# Tuning a minibinder against a cupin domain

The target is a cupin type-1 domain-containing protein from Opisthokonta. Its binding site combines an exposed strand edge, a cluster of aromatic side chains and a neighboring loop.

Target sequence: METTPLPHLDVEHHTIPPHARLPNSQATGKPLLIYRSAFRPSGAVTPDAVEAHLQKVGAVVPQWRYGMYPTTHFHSTAHEVLVVVRGRARLCFGGEGNPERVEREVGVGDVVVIPAGVGHRLLEDLGGFEMVGSYMPGCEWDMCYGREGEEDKVRGIKGLGWFGRDPVYGDEGPVLDV

Starting minibinder, 78 residues: MKEVTLEEFKEAVEKLKGKKARQKLRVEGNIIYVSILYLPDPDSEDIESLELAIKKTEDPMELMNKISKILREVLELR

The predicted pose of the binder on its target:
């Protein structure tokens, strides 16, 4: 399995303002990141290979294989790293009613780094969509929906530490430049 | 791989109480497959596995969250 060398990596940075009860990028001050084809599709991107790579780097621990929940949600207890291992999908970040929302198609080899607090959902599975979902060691995810009663969870986000190593690249990488 | 309820899952995991472990969850169709990779004792060089399946009765992300909470309460997750 091959990763795209950092000088050639295409990285999207998105700062998404709060909307309704979704804190989005304001919760951490960190952008949503999308690494385009960080795992090169020509290199046989598989769930097993991706999980092995992530564990070797050690910045995150792979926890599950799934697509994405089609209701907007965020996590208040962990930052989330998603690697697309099969298919394609359209995703929405920041809430459907947010004028500043980010809608993007993602495909095999793309990596999405979702800071705690950023709302996300599946808009459309474009064919066999599957990801490996991962969190920093010792972290577990919760489920927040932008509803009344989540205020303490949202306030807790600023107590989370940020990445000390990039999930894909280790001692260098886009997550460390933000 | 044996299909279990959440209650049966918790009972099975309790037999591994306190062990160092990692979880791997995979959704396929109507089933969540759960692999628990654990050390039989703290100094073991061997990794063992417990493999269970839970029928999807709600959204997979919600169900995986409940499963992960059970594992965290019972095991020393890494």

The binder's first strand pairs with the target's strand at Gln63 and Arg65. Its second helix lies across target Trp64, Tyr66, Trp141 and Met143. All structures and binding effects here come from calculation, not from experiment. Each mutant is built on and compared with the best design so far, called the template.

## The paired strand and the second helix

L25D is predicted to diminish binding sharply. Binder Leu25 forms backbone hydrogen bonds with target Gln63 and Arg65 and rests against Trp64. The mutant cannot be placed reliably, perhaps because a carboxylate is costly to bury beside an aromatic ring.

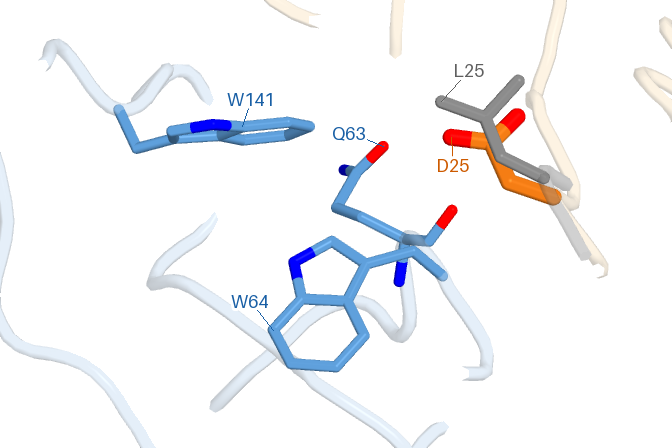
L25D overlaid on the template's pose near target Gln63, Trp64 and Trp141, with the old side chain gray, the new one orange and target residues blue. Here and below, any dashes link polar atoms that lie close in one sampled model; a bond that most other predictions lack is treated as absent in the text.

P60V with R72E ranks far worse. In the template, binder Pro60 touches target Tyr66, and Arg72 forms a salt bridge with target Glu140. Reversing that charge could cause repulsion, but the mutant has no dependable pose and the two effects cannot be separated.

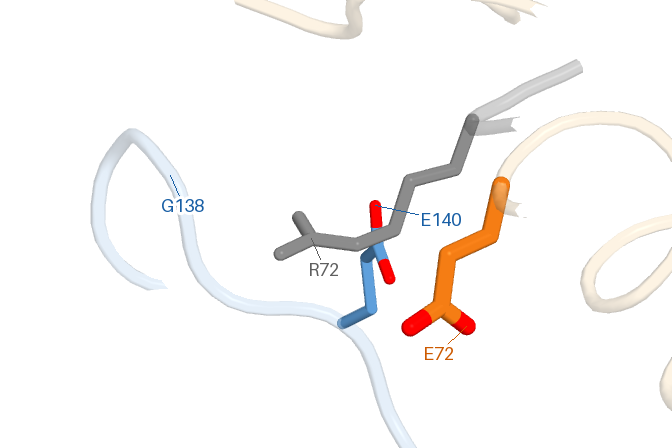
R72E beside target Gly138 and Glu140.

R72T alone underperforms in silico. Threonine still touches and hydrogen-bonds to target Glu140, but the salt bridge is gone, suggesting that the positive charge matters.

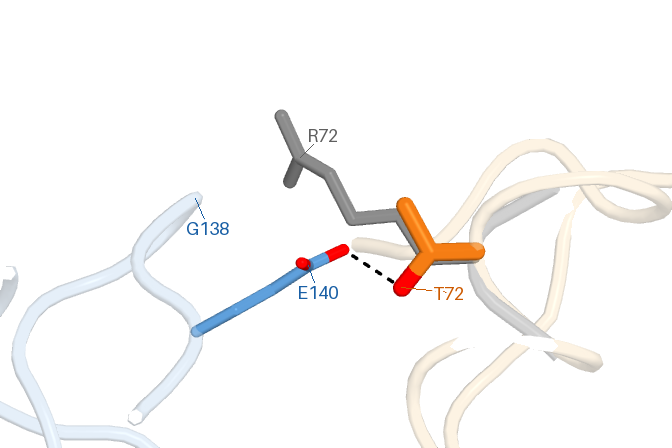
R72T beside target Gly138 and Glu140.

K24Y with E62P leaves predicted binding about level, so the template stays. Binder Tyr24 trades lysine's salt bridge with target Glu51 for hydrogen bonds to Glu51 and Arg65, and spreads along the target strand. Binder Pro62 touches target Tyr69 but gives up glutamate's hydrogen bond to Tyr145. Gains and losses may cancel.

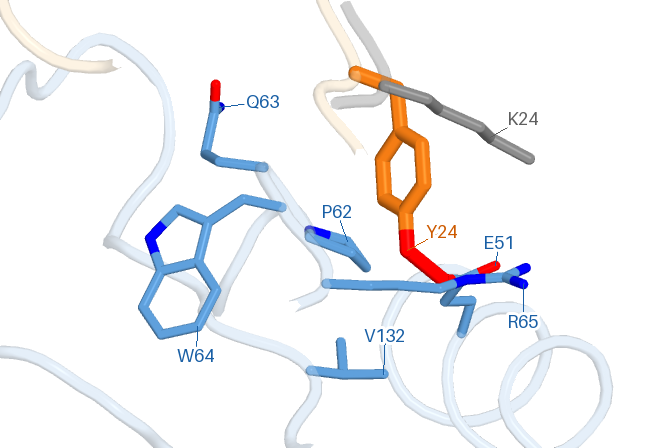
K24Y among target Glu51, Pro62, Gln63, Trp64 and Arg65.

## The helix face over target Trp141

F9L with N65S is predicted to boost binding greatly, and this mutant becomes the template. Binder Asn65 lay against target Trp141 and Met143. The smaller serine keeps the Trp141 contact and hydrogen-bonds to its backbone, while binder Glu62 settles against target Tyr145. Position 9, in the binder's first helix, has no lasting target contact with either residue. Serine offers the more visible explanation, although neither substitution is tested alone.

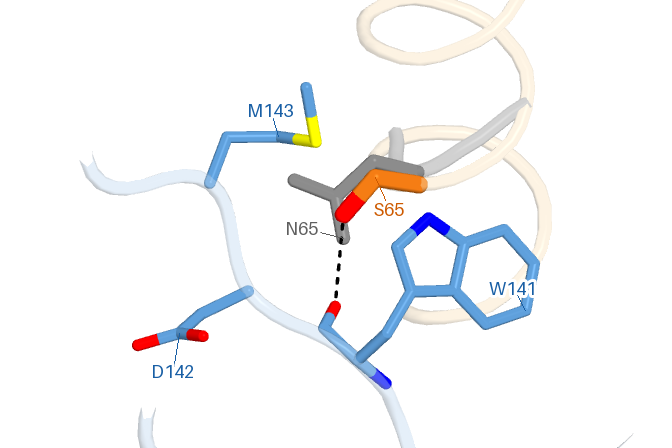
N65S near target Trp141, Asp142 and Met143.

M61T brings a large predicted loss. Binder Met61 reaches target Trp64, Tyr66, Trp141 and Met143, whereas threonine reaches only Met143. A long, flexible, nonpolar side chain seems to fill this aromatic cluster as a short, branched one cannot.

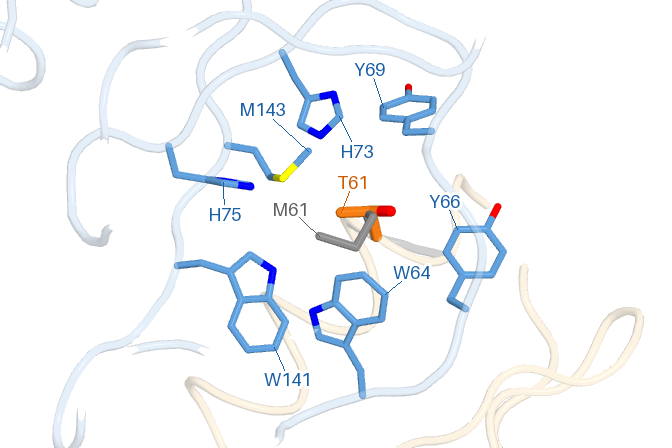
M61T among target Trp64, Tyr66, Trp141 and Met143.

R26F with S65D is strongly disfavored by the calculation. Binder Phe26 touches target Arg65, as arginine did. Binder Asp65 hydrogen-bonds to target Trp141 but lacks serine's close fit and its bond to the backbone. Binder Met61 also loses both target tryptophans, and Glu62 loses target Met143, hinting that the helix sits less snugly.

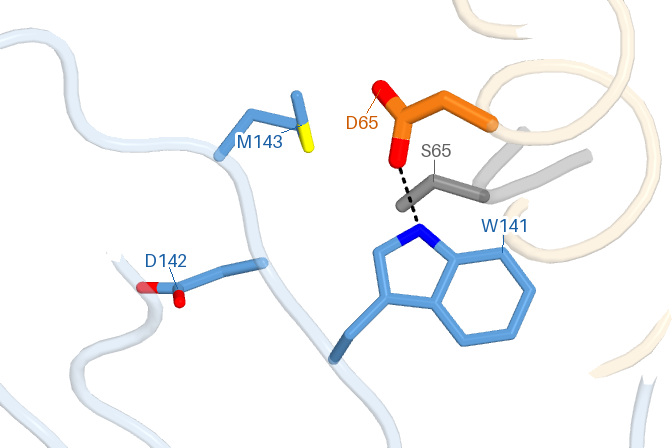
S65D near target Trp141, Asp142 and Met143.

R26E with S65F ranks worse. Binder Glu26 gains a salt bridge with target Arg65, though it also approaches the like-charged Glu130. Binder Phe65 covers target Trp141, Asp142 and Met143 but cannot make serine's hydrogen bond, and binder Glu62 no longer rests against target Tyr145. A new salt bridge and broader contact do not guarantee a predicted gain.

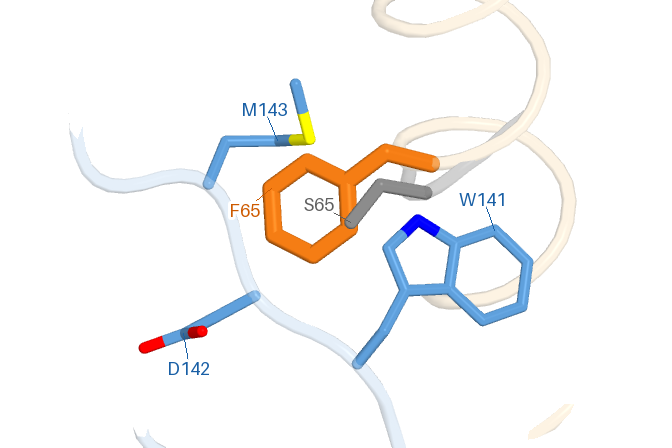
S65F near target Trp141, Asp142 and Met143.

For M64W, the calculation predicts a steep drop in binding. Binder Met64 fits among target Trp64, Tyr66 and Trp141. The mutant yields no trustworthy pose, plausibly because a rigid indole cannot adapt to that space.

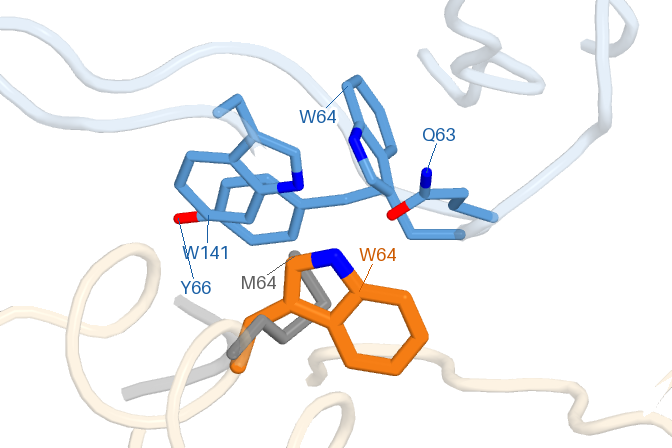
M64W among target Gln63, Trp64, Tyr66 and Trp141.

## Strand and helix around target Trp64

K24L with S68T outperforms the template in silico and replaces it. Binder Leu24 gives up the salt bridge with target Glu51 and instead lies against Glu51 and Trp64. Binder Ser68 rested on target Trp141, while threonine only grazes it and Glu140. Binder Met61 also gains a backbone hydrogen bond to target Trp141. Extra nonpolar cover for Trp64 may help, but the credit belongs to the pair.

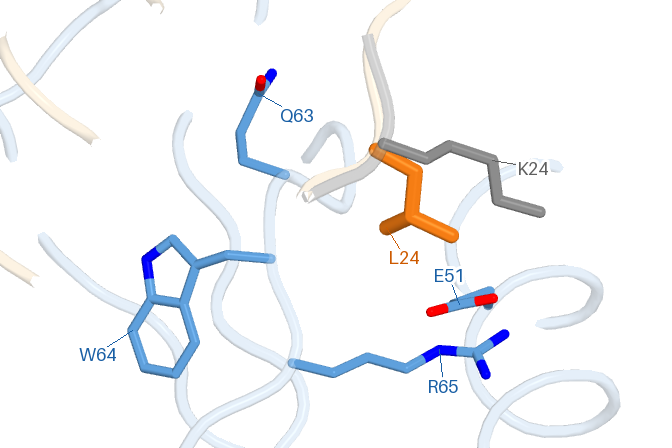
K24L near target Glu51, Gln63, Trp64 and Arg65.

L24N with M64I ranks far worse. Both original binder residues touch target Trp64, and the mutant has no reliable placement. Asparagine adds polarity beside the ring, while isoleucine is branched and shorter than methionine. Either could be responsible.

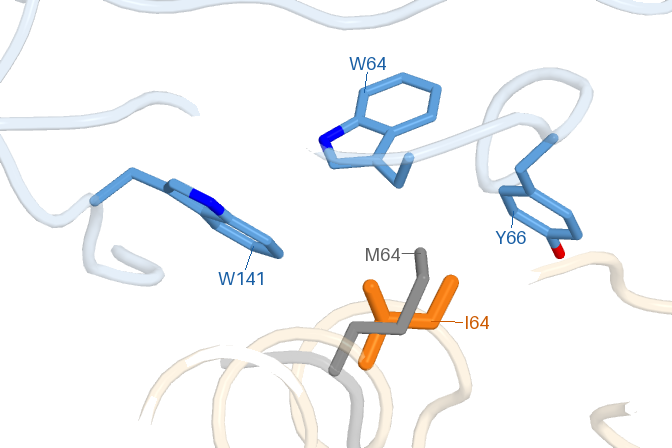
M64I among target Trp64, Tyr66 and Trp141.

L25M with P60L underperforms by a wide margin in silico. Binder Met25 preserves the strand pairing but loses leucine's contact with target Trp64. Binder Leu60 still touches target Tyr66, and Asp59 and Met61 gain contacts with target Tyr69. However, binder Met64 leaves Tyr66 and Met61 loses its backbone bond to target Trp141, suggesting a shifted helix.

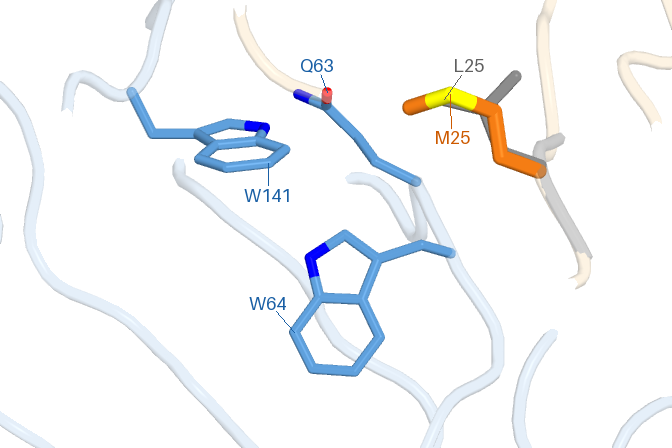
L25M near target Gln63, Trp64 and Trp141.

A large predicted loss follows L24F with R26F. Binder Phe24 touches target Pro62 instead of Glu51 and Trp64, and binder Gln23 no longer lies against target Gln63. Binder Phe26 keeps the contact with target Arg65 and removes a like-charge pairing, yet that relief does not rescue the mutant.

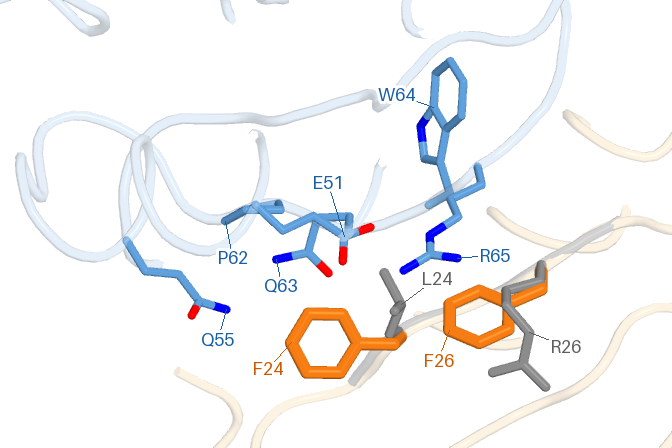
L24F and R26F along target Glu51, Pro62, Gln63, Trp64 and Arg65.

P60Y with M61L is heavily disfavored by the calculation. It replaces the binder proline beside target Tyr66 and the methionine spanning the aromatic cluster. No convincing pose emerges, so a poor fit of the bulky ring or the branched leucine remains conjecture.

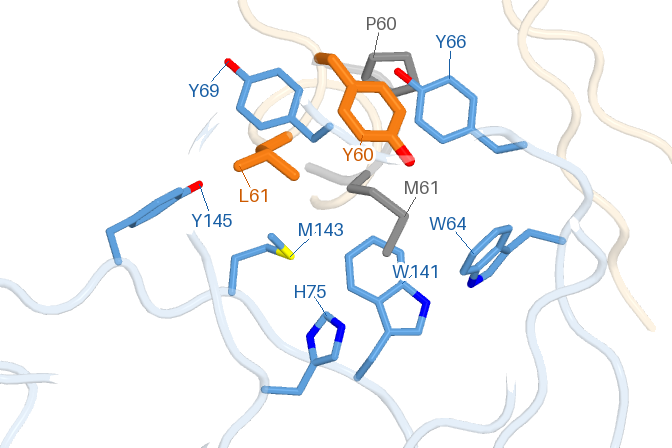
P60Y and M61L near target Trp64, Tyr66, Tyr69, Trp141 and Met143.

## The rim of the interface

Q23L is predicted to diminish binding. Binder Gln23 lies against target Gln63 and hydrogen-bonds to it, whereas leucine only brushes Pro62 and Gln63. Binder Leu24 also loses target Trp64. This position appears to suit a polar partner.

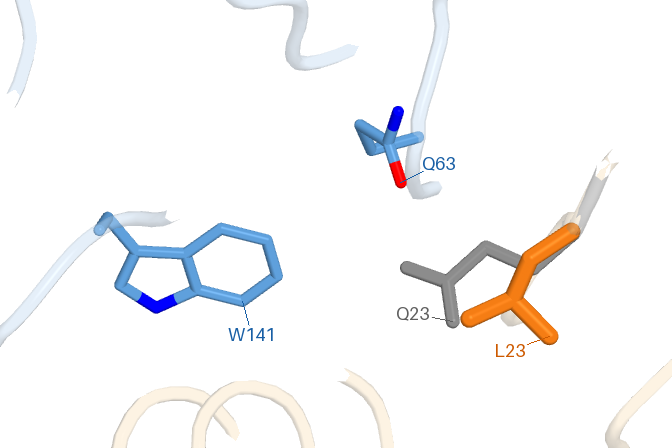
Q23L near target Gln63 and Trp141.

P60L with R72G ranks much worse. Glycine removes the binder's salt bridge with target Glu140 and its contact with Gly138. Binder Leu60 retains target Tyr66, but Met64 again loses that ring and Met61 its backbone bond to target Trp141. Both mutants containing P60L show these losses, which suggests that proline helps seat the helix.

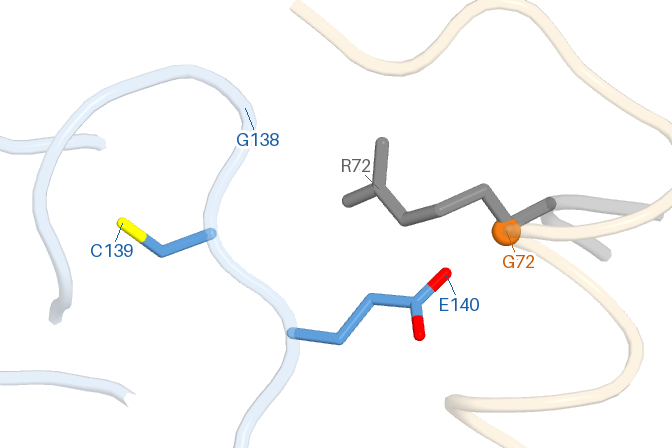
R72G beside target Gly138, Cys139 and Glu140.

D59E yields a predicted gain and is kept. Binder Asp59, in the loop before the second helix, touches only target Tyr69. Glutamate keeps that contact and also lies against Tyr66 and hydrogen-bonds to it. One extra methylene apparently supplies the reach without changing the charge.

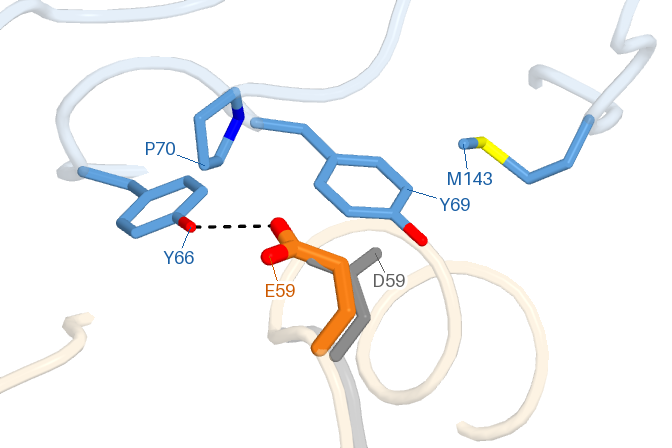
D59E near target Tyr66, Tyr69, Pro70 and Met143.

## What the target asks of a binder

The best design carries F9L, K24L, D59E, N65S and S68T. It ranks far better than the start, and its interface is predicted with confidence.

Final sequence: MKEVTLEELKEAVEKLKGKKARQLLRVEGNIIYVSILYLPDPDSEDIESLELAIKKTEEPMELMSKITKILREVLELR

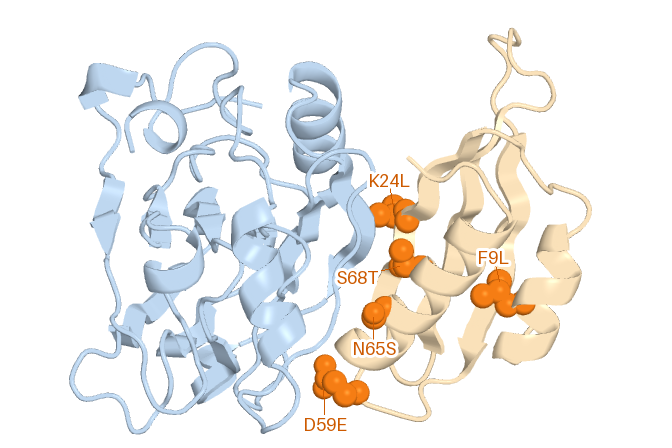
The final complex, with the target pale blue, the binder pale orange and side chains that differ from the start as orange spheres.

The predictions favor a binder strand paired with target Gln63 and Arg65 through Leu25 and Val27, with leucines at binder positions 24 and 25 covering target Trp64. On the helix, they favor flexible methionines at 61 and 64 against the aromatic cluster, proline at 60, and a small hydrogen-bonding residue at 65 beside the backbone of target Trp141. Support for Leu24, Pro60 and Ser65 comes only from paired substitutions.

Around this core, the calculations prefer matched polar groups: binder Gln23 for target Gln63, Glu59 for target Tyr66, and Arg72 for target Glu140. They disfavor a negative charge at binder position 25, a short side chain at 61, a bulky ring at 64, and removal of the hydrogen bond at 23 or the positive charge at 72.